# Fitting a minibinder to a bacterial Rho-binding antiterminator

The surface this minibinder covered on the bacterial Rho-binding antiterminator centred on a helix rich in acidic side chains, bordered by strands, loops and the target's C-terminal end. The binder, 89 residues long, met it mainly through its first and third helices. All structures and outcomes here were computed predictions about that interface, not measurements.

Target sequence: MNATYQSYRPINCEFHDLLEDLATARRLTRVAYLDDAGTMRRGDGVITDVYARQGEEFLSMDSGETIRLDRLVEVHGQTLASFGNADGCAL

Starting binder: GPGISEEEYEELVRRARDEMRAYRKARLKGQEEGMSELGRKMNLYRVFRIVLERLSPEDLREFVRAIREVESVESFIRVMERFLEKVLQ

Predicted starting complex, target first:
Amino acid sequence: MNATYQSYRPINCEFHDLLEDLATARRLTRVAYLDDAGTMRRGDGVITDVYARQGEEFLSMDSGETIRLDRLVEVHGQTLASFGNADGCAL
Amino acid sequence: GPGISEEEYEELVRRARDEMRAYRKARLKGQEEGMSELGRKMNLYRVFRIVLERLSPEDLREFVRAIREVESVESFIRVMERFLEKVLQ
């Protein structure tokens, strides 16, 4: 069986800006994301950091959860898929 | 003296976001060498929000002029440090 690591693809710049704004404001935020098993997780929390590591980007929640940004589904009522891919921003 | 126009404010926000996005790109590529301690340790979005919220109208006009002349992420960070210092006094 071939286990293929899914390469990180940078998320849309406007969506990334939203994450940074929410983290800066320390706003209680509803987050939905796919965990490692592909299961949808939902919860409310504060985004405490947005950062890059070895070509991937992550956010940290006040719960201690760390989420790779491309696994996000919906944040603060905004769906990642509705923003498109990073091609619309000068990365 | 008077503040800045709505158009100037929108331009300021757009220019600053362009530089913060350039910073994101540098971080993704591991090209953070030569960036100041502020640029590496503080979220630039947070600094920008603080500066915008606390600058006097006179200093805000100066900030707009300074941001218009930014030509690199490094110079953007230095401008941010300068104006953050003004609001933290």

Each trial made substitutions in the template, meaning the best binder so far.

## Trial 1: Positions 24 and 27

The binder's first helix took Arg24 to Trp and Arg27 to Ile. Arg24 had formed a salt bridge with target Glu57, hydrogen-bonded to the Ile11 backbone and rested against His16 and Leu91. Arg27 had only grazed target Val50, Tyr51 and Ala52.

Against this variant, the template held a large predicted advantage. No reliable binding arrangement emerged, possibly because tryptophan could not replace arginine's charged interactions.

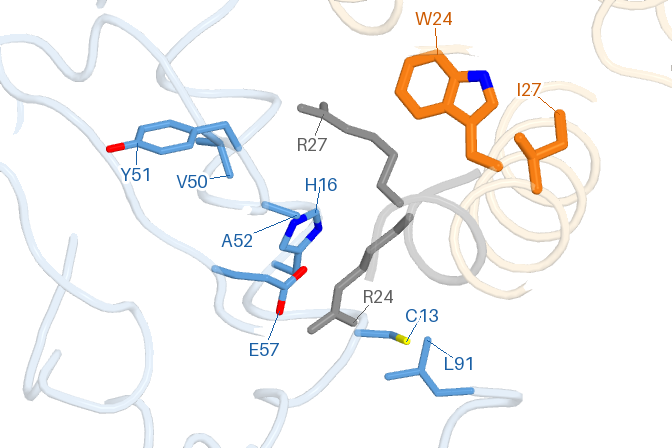
Arg24 to Trp and Arg27 to Ile overlaid on the template's pose, with old side chains gray, new ones orange and target residues, including His16, Tyr51 and Glu57, blue. In every panel, a dashed line is a polar contact in that particular model; the discussion ignores those that don't recur across predictions.

## Trial 2: Positions 17 and 24

Arg24 to Lys came with Arg17 to His, at a position that had skimmed target Asp17 and Asp21. The predicted outcome was a loss of binding. The binder's placement became uncertain, hinting that charge alone was insufficient at position 24, although His17 may have contributed.

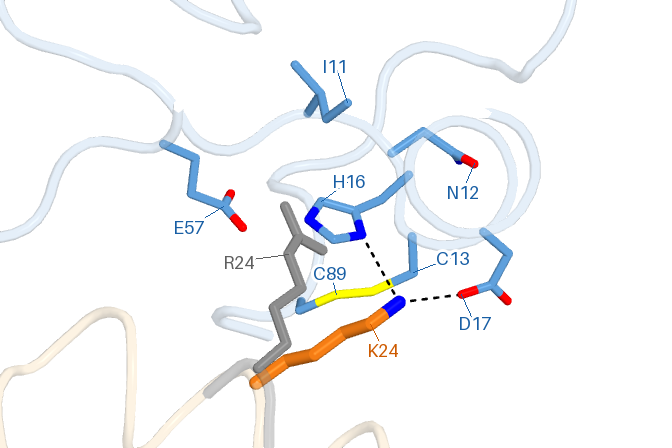
Arg24 to Lys, with target Ile11, His16 and Glu57.

## Trial 3: Positions 21 and 24

Arg21 to Met accompanied Arg24 to Thr. Arg21 had lain against target Cys13 and paired with Asp17. The variant showed far poorer modelled binding and could not be placed reliably, plausibly because two salt bridges went at once.

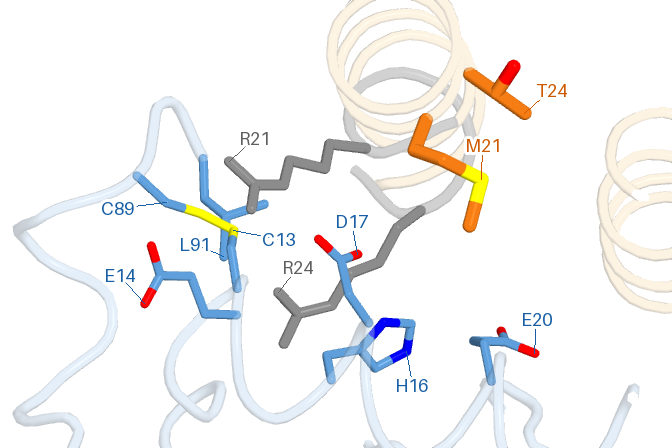
Arg21 to Met and Arg24 to Thr overlaid on the template's pose, near target Cys13, His16 and Asp17.

## Trial 4: Positions 24 and 25

Arg24 to Lys was paired with Lys25 to Ala, trimming a side chain that had touched target Leu91. With both installed, the binder was predicted to be inferior. Its pose was unresolved, and the substitution shared with trial 2 cast suspicion on Lys24.

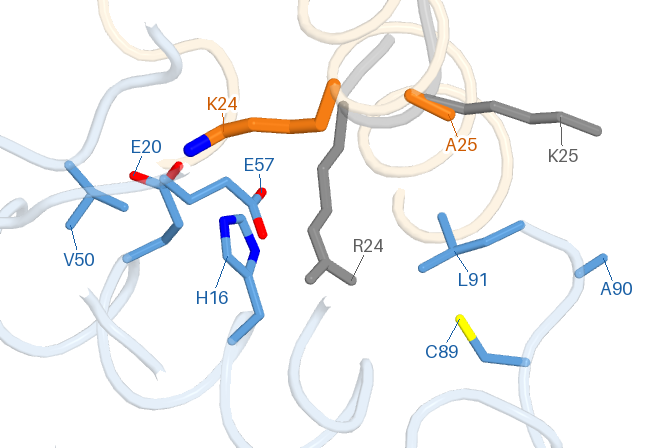
Arg24 to Lys and Lys25 to Ala overlaid on the template's pose, near target Glu57 and Leu91.

## Trial 5: Positions 24 and 49

Arg24 to Ile joined Arg49 to Tyr in the third helix, where Arg49 had leaned on target Thr24. The computed comparison strongly favored the template. There was no dependable pose to inspect, but isoleucine's side chain offers none of Arg24's polar bonds.

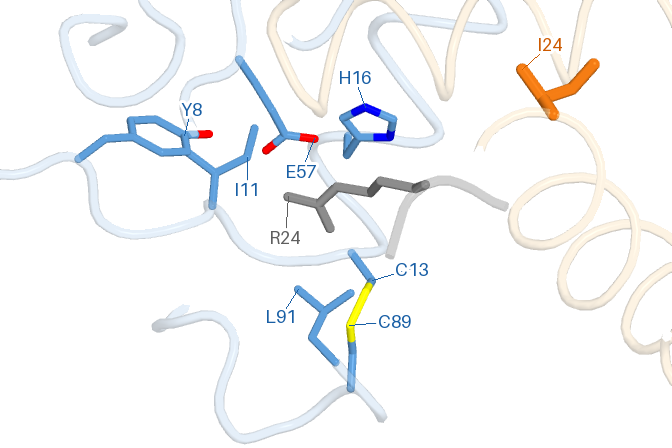
Arg24 to Ile overlaid on the template's pose, near target Ile11, His16 and Glu57.

## Trial 6: Positions 25 and 66

Lys25 to Ile changed the residue beside target Leu91, while Ala66 to Glu changed a fourth-helix position without lasting target contact. The outcome was no real change in predicted binding, so neither was kept. Ile25 touched target Ala90 and Leu91, Glu66 found no partner, and binder Tyr45 stopped packing against target Asp17.

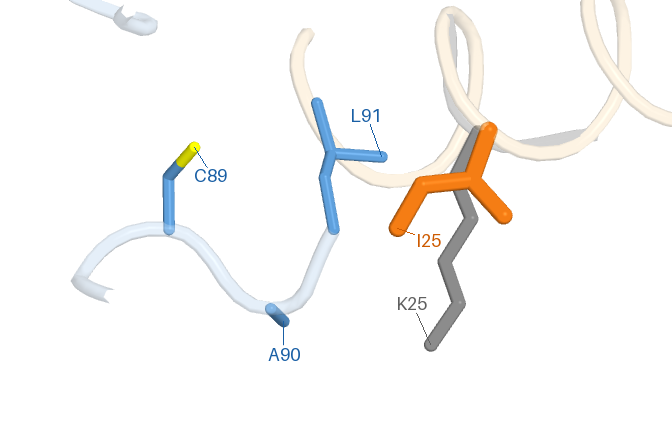
Lys25 to Ile, with target Cys89, Ala90 and Leu91.

## Trial 7: Position 46

Arg46 to Met replaced a third-helix residue that had rested on target Thr24, close to the like-charged Arg26. The variant showed essentially unchanged modelled binding and was set aside. Met46 kept the Thr24 contact without the charge, suggesting that the repulsion had cost little.

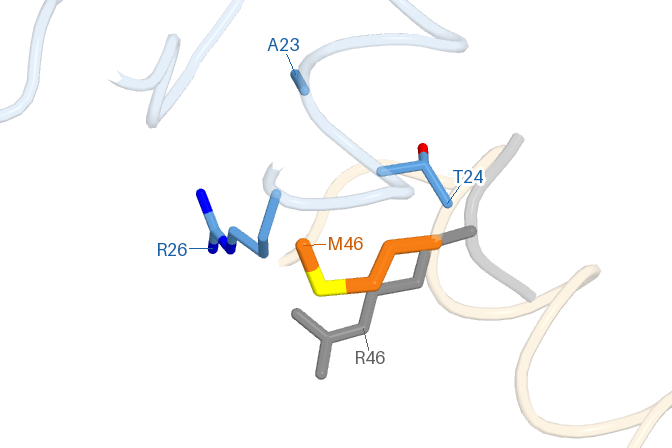
Arg46 to Met, with target Ala23, Thr24 and Arg26.

## Trial 8: Positions 24 and 45

Arg24 to Phe came with Tyr45 to Arg. From the third helix, Tyr45 had covered target Asp17 and Glu20, hydrogen-bonding to the former. With these installed, the binder was expected to be far inferior. It had no trustworthy pose, and a new arginine near the target's acids apparently could not compensate for losing both original side chains.

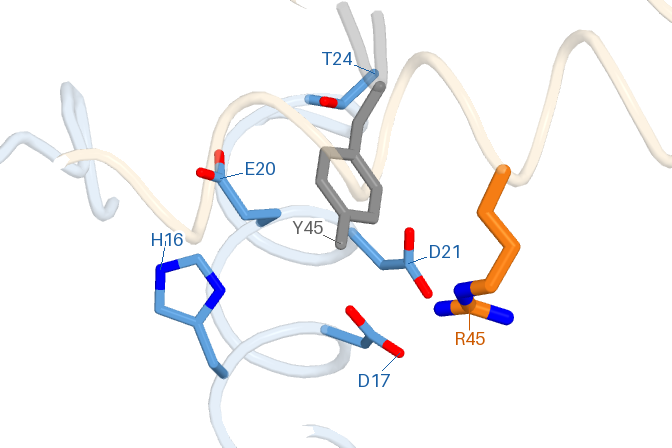
Tyr45 to Arg overlaid on the template's pose, near target Asp17, Glu20 and Asp21.

## Trial 9: Position 18

Asp18 to Met altered a first-helix residue with no persistent target contact. The predicted advantage went to the variant, which became the template.

Met18 made no persistent contact either. However, binder Arg17 now lay against target Asp17 and binder Arg46 hydrogen-bonded to the target's Thr48 backbone, while Tyr45 lost its packing on target Asp17. Removing a negative charge near an acidic surface may have helped.

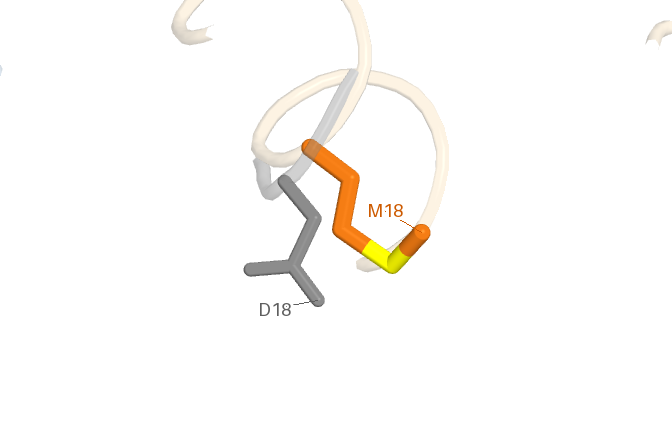
Asp18 to Met, with no target residue close enough to draw.

## Trial 10: Positions 21 and 25

Arg21 to His and Lys25 to Phe replaced the residues meeting target Cys13 and Asp17, and target Leu91, respectively. The computed outcome was a gain in binding, and both were carried forward.

His21 hydrogen-bonded to target Asp17 and touched Cys13 and Cys89. Phe25 settled against target Pro10, Cys13, Cys89 and Ala90, a largely nonpolar patch that plausibly suited its ring. Binder Tyr45 also engaged target Asp17 more fully, while Arg46 lost its backbone bond. Neither substitution could take sole credit.

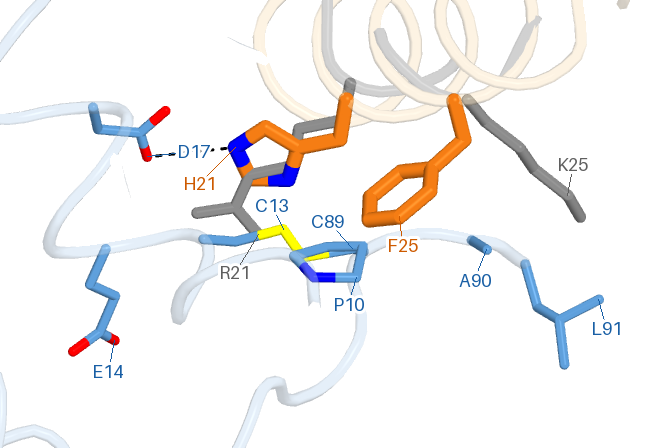
Arg21 to His and Lys25 to Phe, with target Pro10, Cys13, Asp17 and Cys89.

## Trial 11: Positions 24 and 43

Arg24 to Lys was combined with Asn43 to Ser, in a loop where asparagine had hydrogen-bonded to target Glu20. The variant showed poorer predicted binding.

Lys24 kept the salt bridge to target Glu57 and bonded to His16, but missed the Ile11 backbone. Ser43 scarcely reached target Glu20. Arginine's branched tip may be needed to hold Glu57 and Ile11 together, though this pairing did not isolate it.

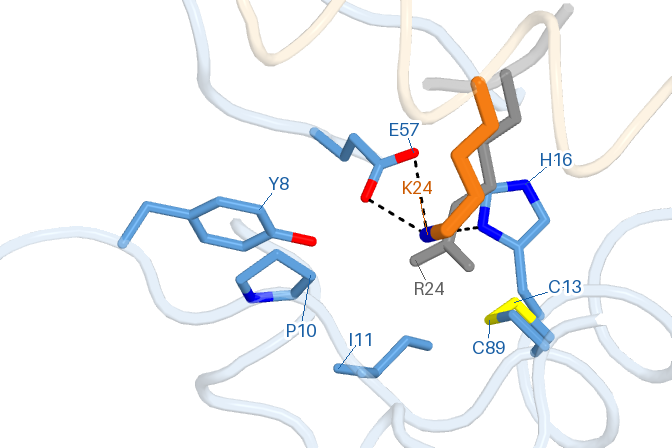
Arg24 to Lys, with target Ile11, Cys13, His16 and Glu57.

## Trial 12: Position 28

Leu28 to Tyr enlarged a first-helix side chain nestled against target Pro10, Gly55, Glu56 and Glu57. With tyrosine installed, the binder was modelled as far inferior.

The pose shifted, with Tyr28 bonding to target Arg9 and touching Pro10. Despite new contacts elsewhere, binder Asn43 and Tyr45 lost their hydrogen bonds to target Glu20 and Asp17. The ring was probably too bulky for leucine's niche.

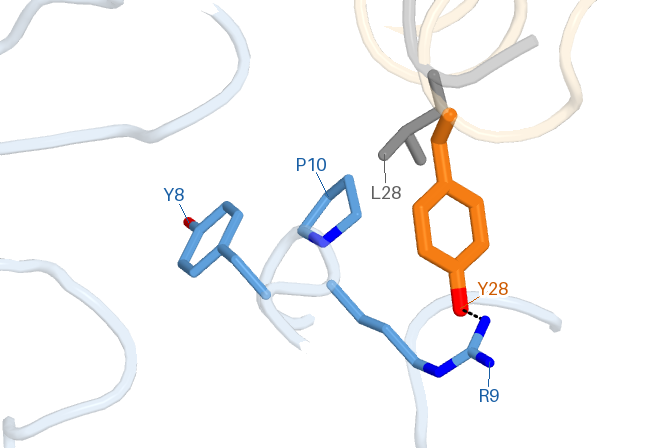
Leu28 to Tyr, with the old binder overlaid on the new pose beside target Tyr8, Arg9 and Pro10.

## Trial 13: Position 25

Phe25 to Tyr added a hydroxyl to the ring lying on target Pro10, Cys13, Cys89 and Ala90. The predicted advantage stayed with the template. Tyr25 contacted only target Leu91, suggesting that the nonpolar patch accommodated a hydroxyl poorly.

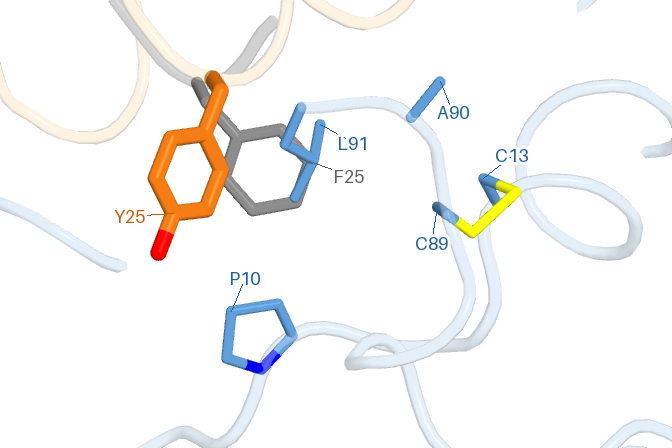
Phe25 to Tyr, with target Pro10, Cys13, Cys89 and Leu91.

## Trial 14: Positions 43 and 57

Asn43 to Ser again changed the partner of target Glu20, this time alongside Pro57 to Ala, at a fourth-helix site without stable target contact. The outcome was a gain in predicted binding, and both entered the template.

Ser43 preserved the hydrogen bond, Ala57 stayed unengaged, and binder Arg46 moved back near target Arg26. These contacts did not explain the gain.

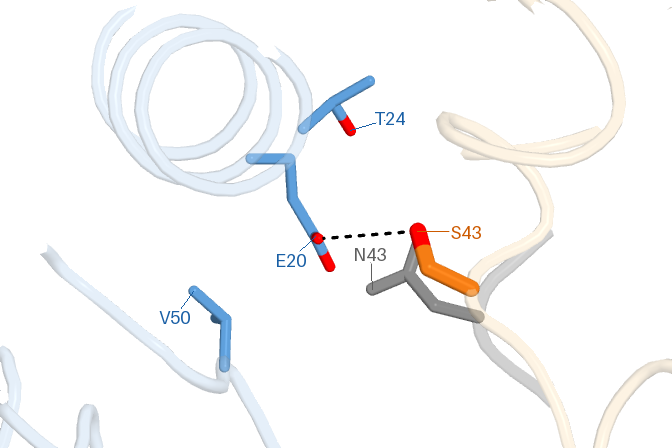
Asn43 to Ser, with target Glu20, Thr24 and Val50.

## Trial 15: Positions 42 and 46

Met42 to Gln changed a loop residue lacking a regular target partner, and Arg46 to Lys changed the neighbour of target Arg26. The variant showed about the same computed binding and was not retained. Gln42 remained unengaged and Lys46 touched target Thr24, again suggesting tolerance at position 46.

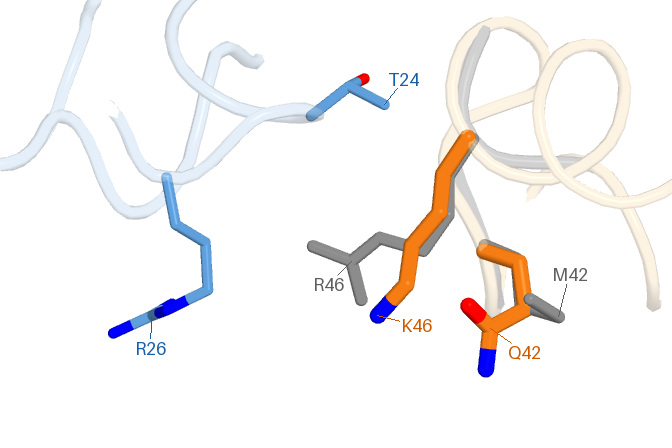
Met42 to Gln and Arg46 to Lys, with target Thr24 and Arg26.

## Trial 16: Position 25

Phe25 to Ala removed the ring from target Pro10, Cys13 and Cys89. With alanine installed, the binder was predicted to be inferior. Ala25 held no lasting contact, and binder Leu28 lost target Gly55 and Glu56. The ring therefore seemed both to fill its patch and to steady its neighbour.

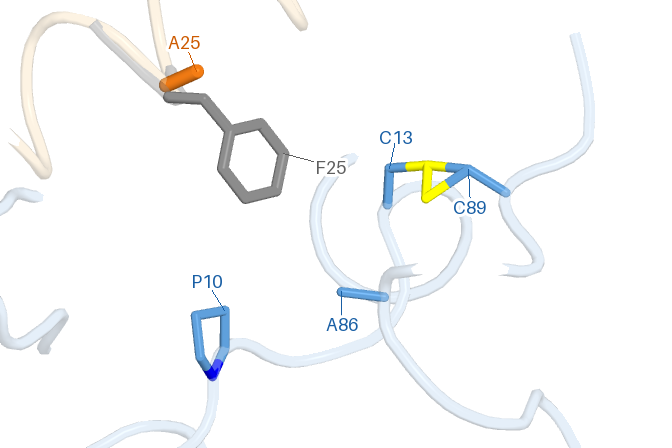
Phe25 to Ala, with target Pro10, Cys13, Ala86 and Cys89.

## Trial 17: Position 41

Lys41 to Glu reversed a second-helix charge that had no sustained target contact. Variant and template tied in the prediction, so the template stayed. Glu41 also lacked a partner and probably sat too far away to matter.

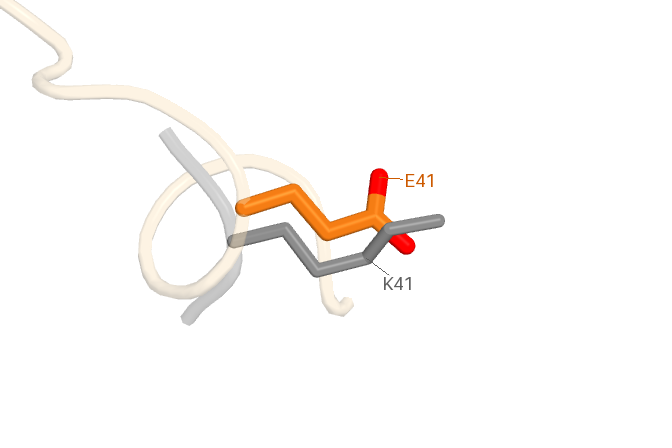
Lys41 to Glu, with no target residue close enough to draw.

## What this target wants from a binder

The best design came from trial 14 and was predicted to bind far better than the start, with a confidently modelled interface. It carried Asp18 to Met, Arg21 to His, Lys25 to Phe, Asn43 to Ser and Pro57 to Ala.

Final binder: GPGISEEEYEELVRRARMEMHAYRFARLKGQEEGMSELGRKMSLYRVFRIVLERLSAEDLREFVRAIREVESVESFIRVMERFLEKVLQ

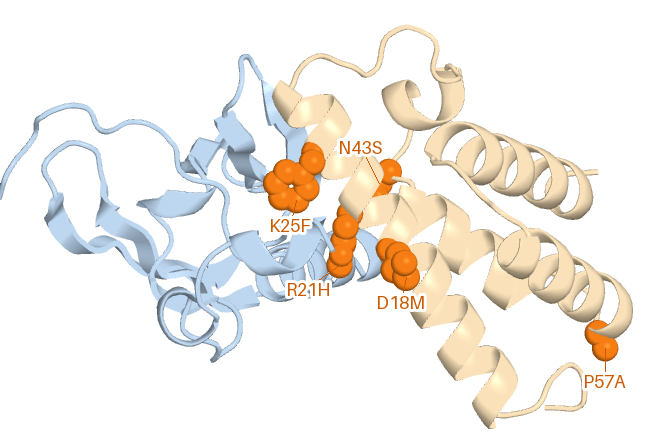
The final complex, with the target pale blue, the binder pale orange and side chains that differ from the start as orange spheres.

On the binder's first helix, the predictions favored arginine at position 24, linking target Glu57 and the Ile11 backbone. Every variant lacking it fared worse, although each carried a second substitution. They also favored a nonpolar ring at 25, against target Pro10, Cys13 and Cys89, and an aliphatic leucine at 28.

Along the target's acidic helix, the favored design supplied positive charge and hydrogen-bond donors. Binder Arg17 paired with target Asp17 and Asp21, binder His21 and Tyr45 bonded to target Asp17, and binder Ser43 to target Glu20. Binder Arg49 rested on target Thr24, while position 46 tolerated methionine or lysine.

The predictions argued against replacing Arg24, placing tyrosine at 25 or 28, shrinking 25 to alanine, or keeping aspartate at 18.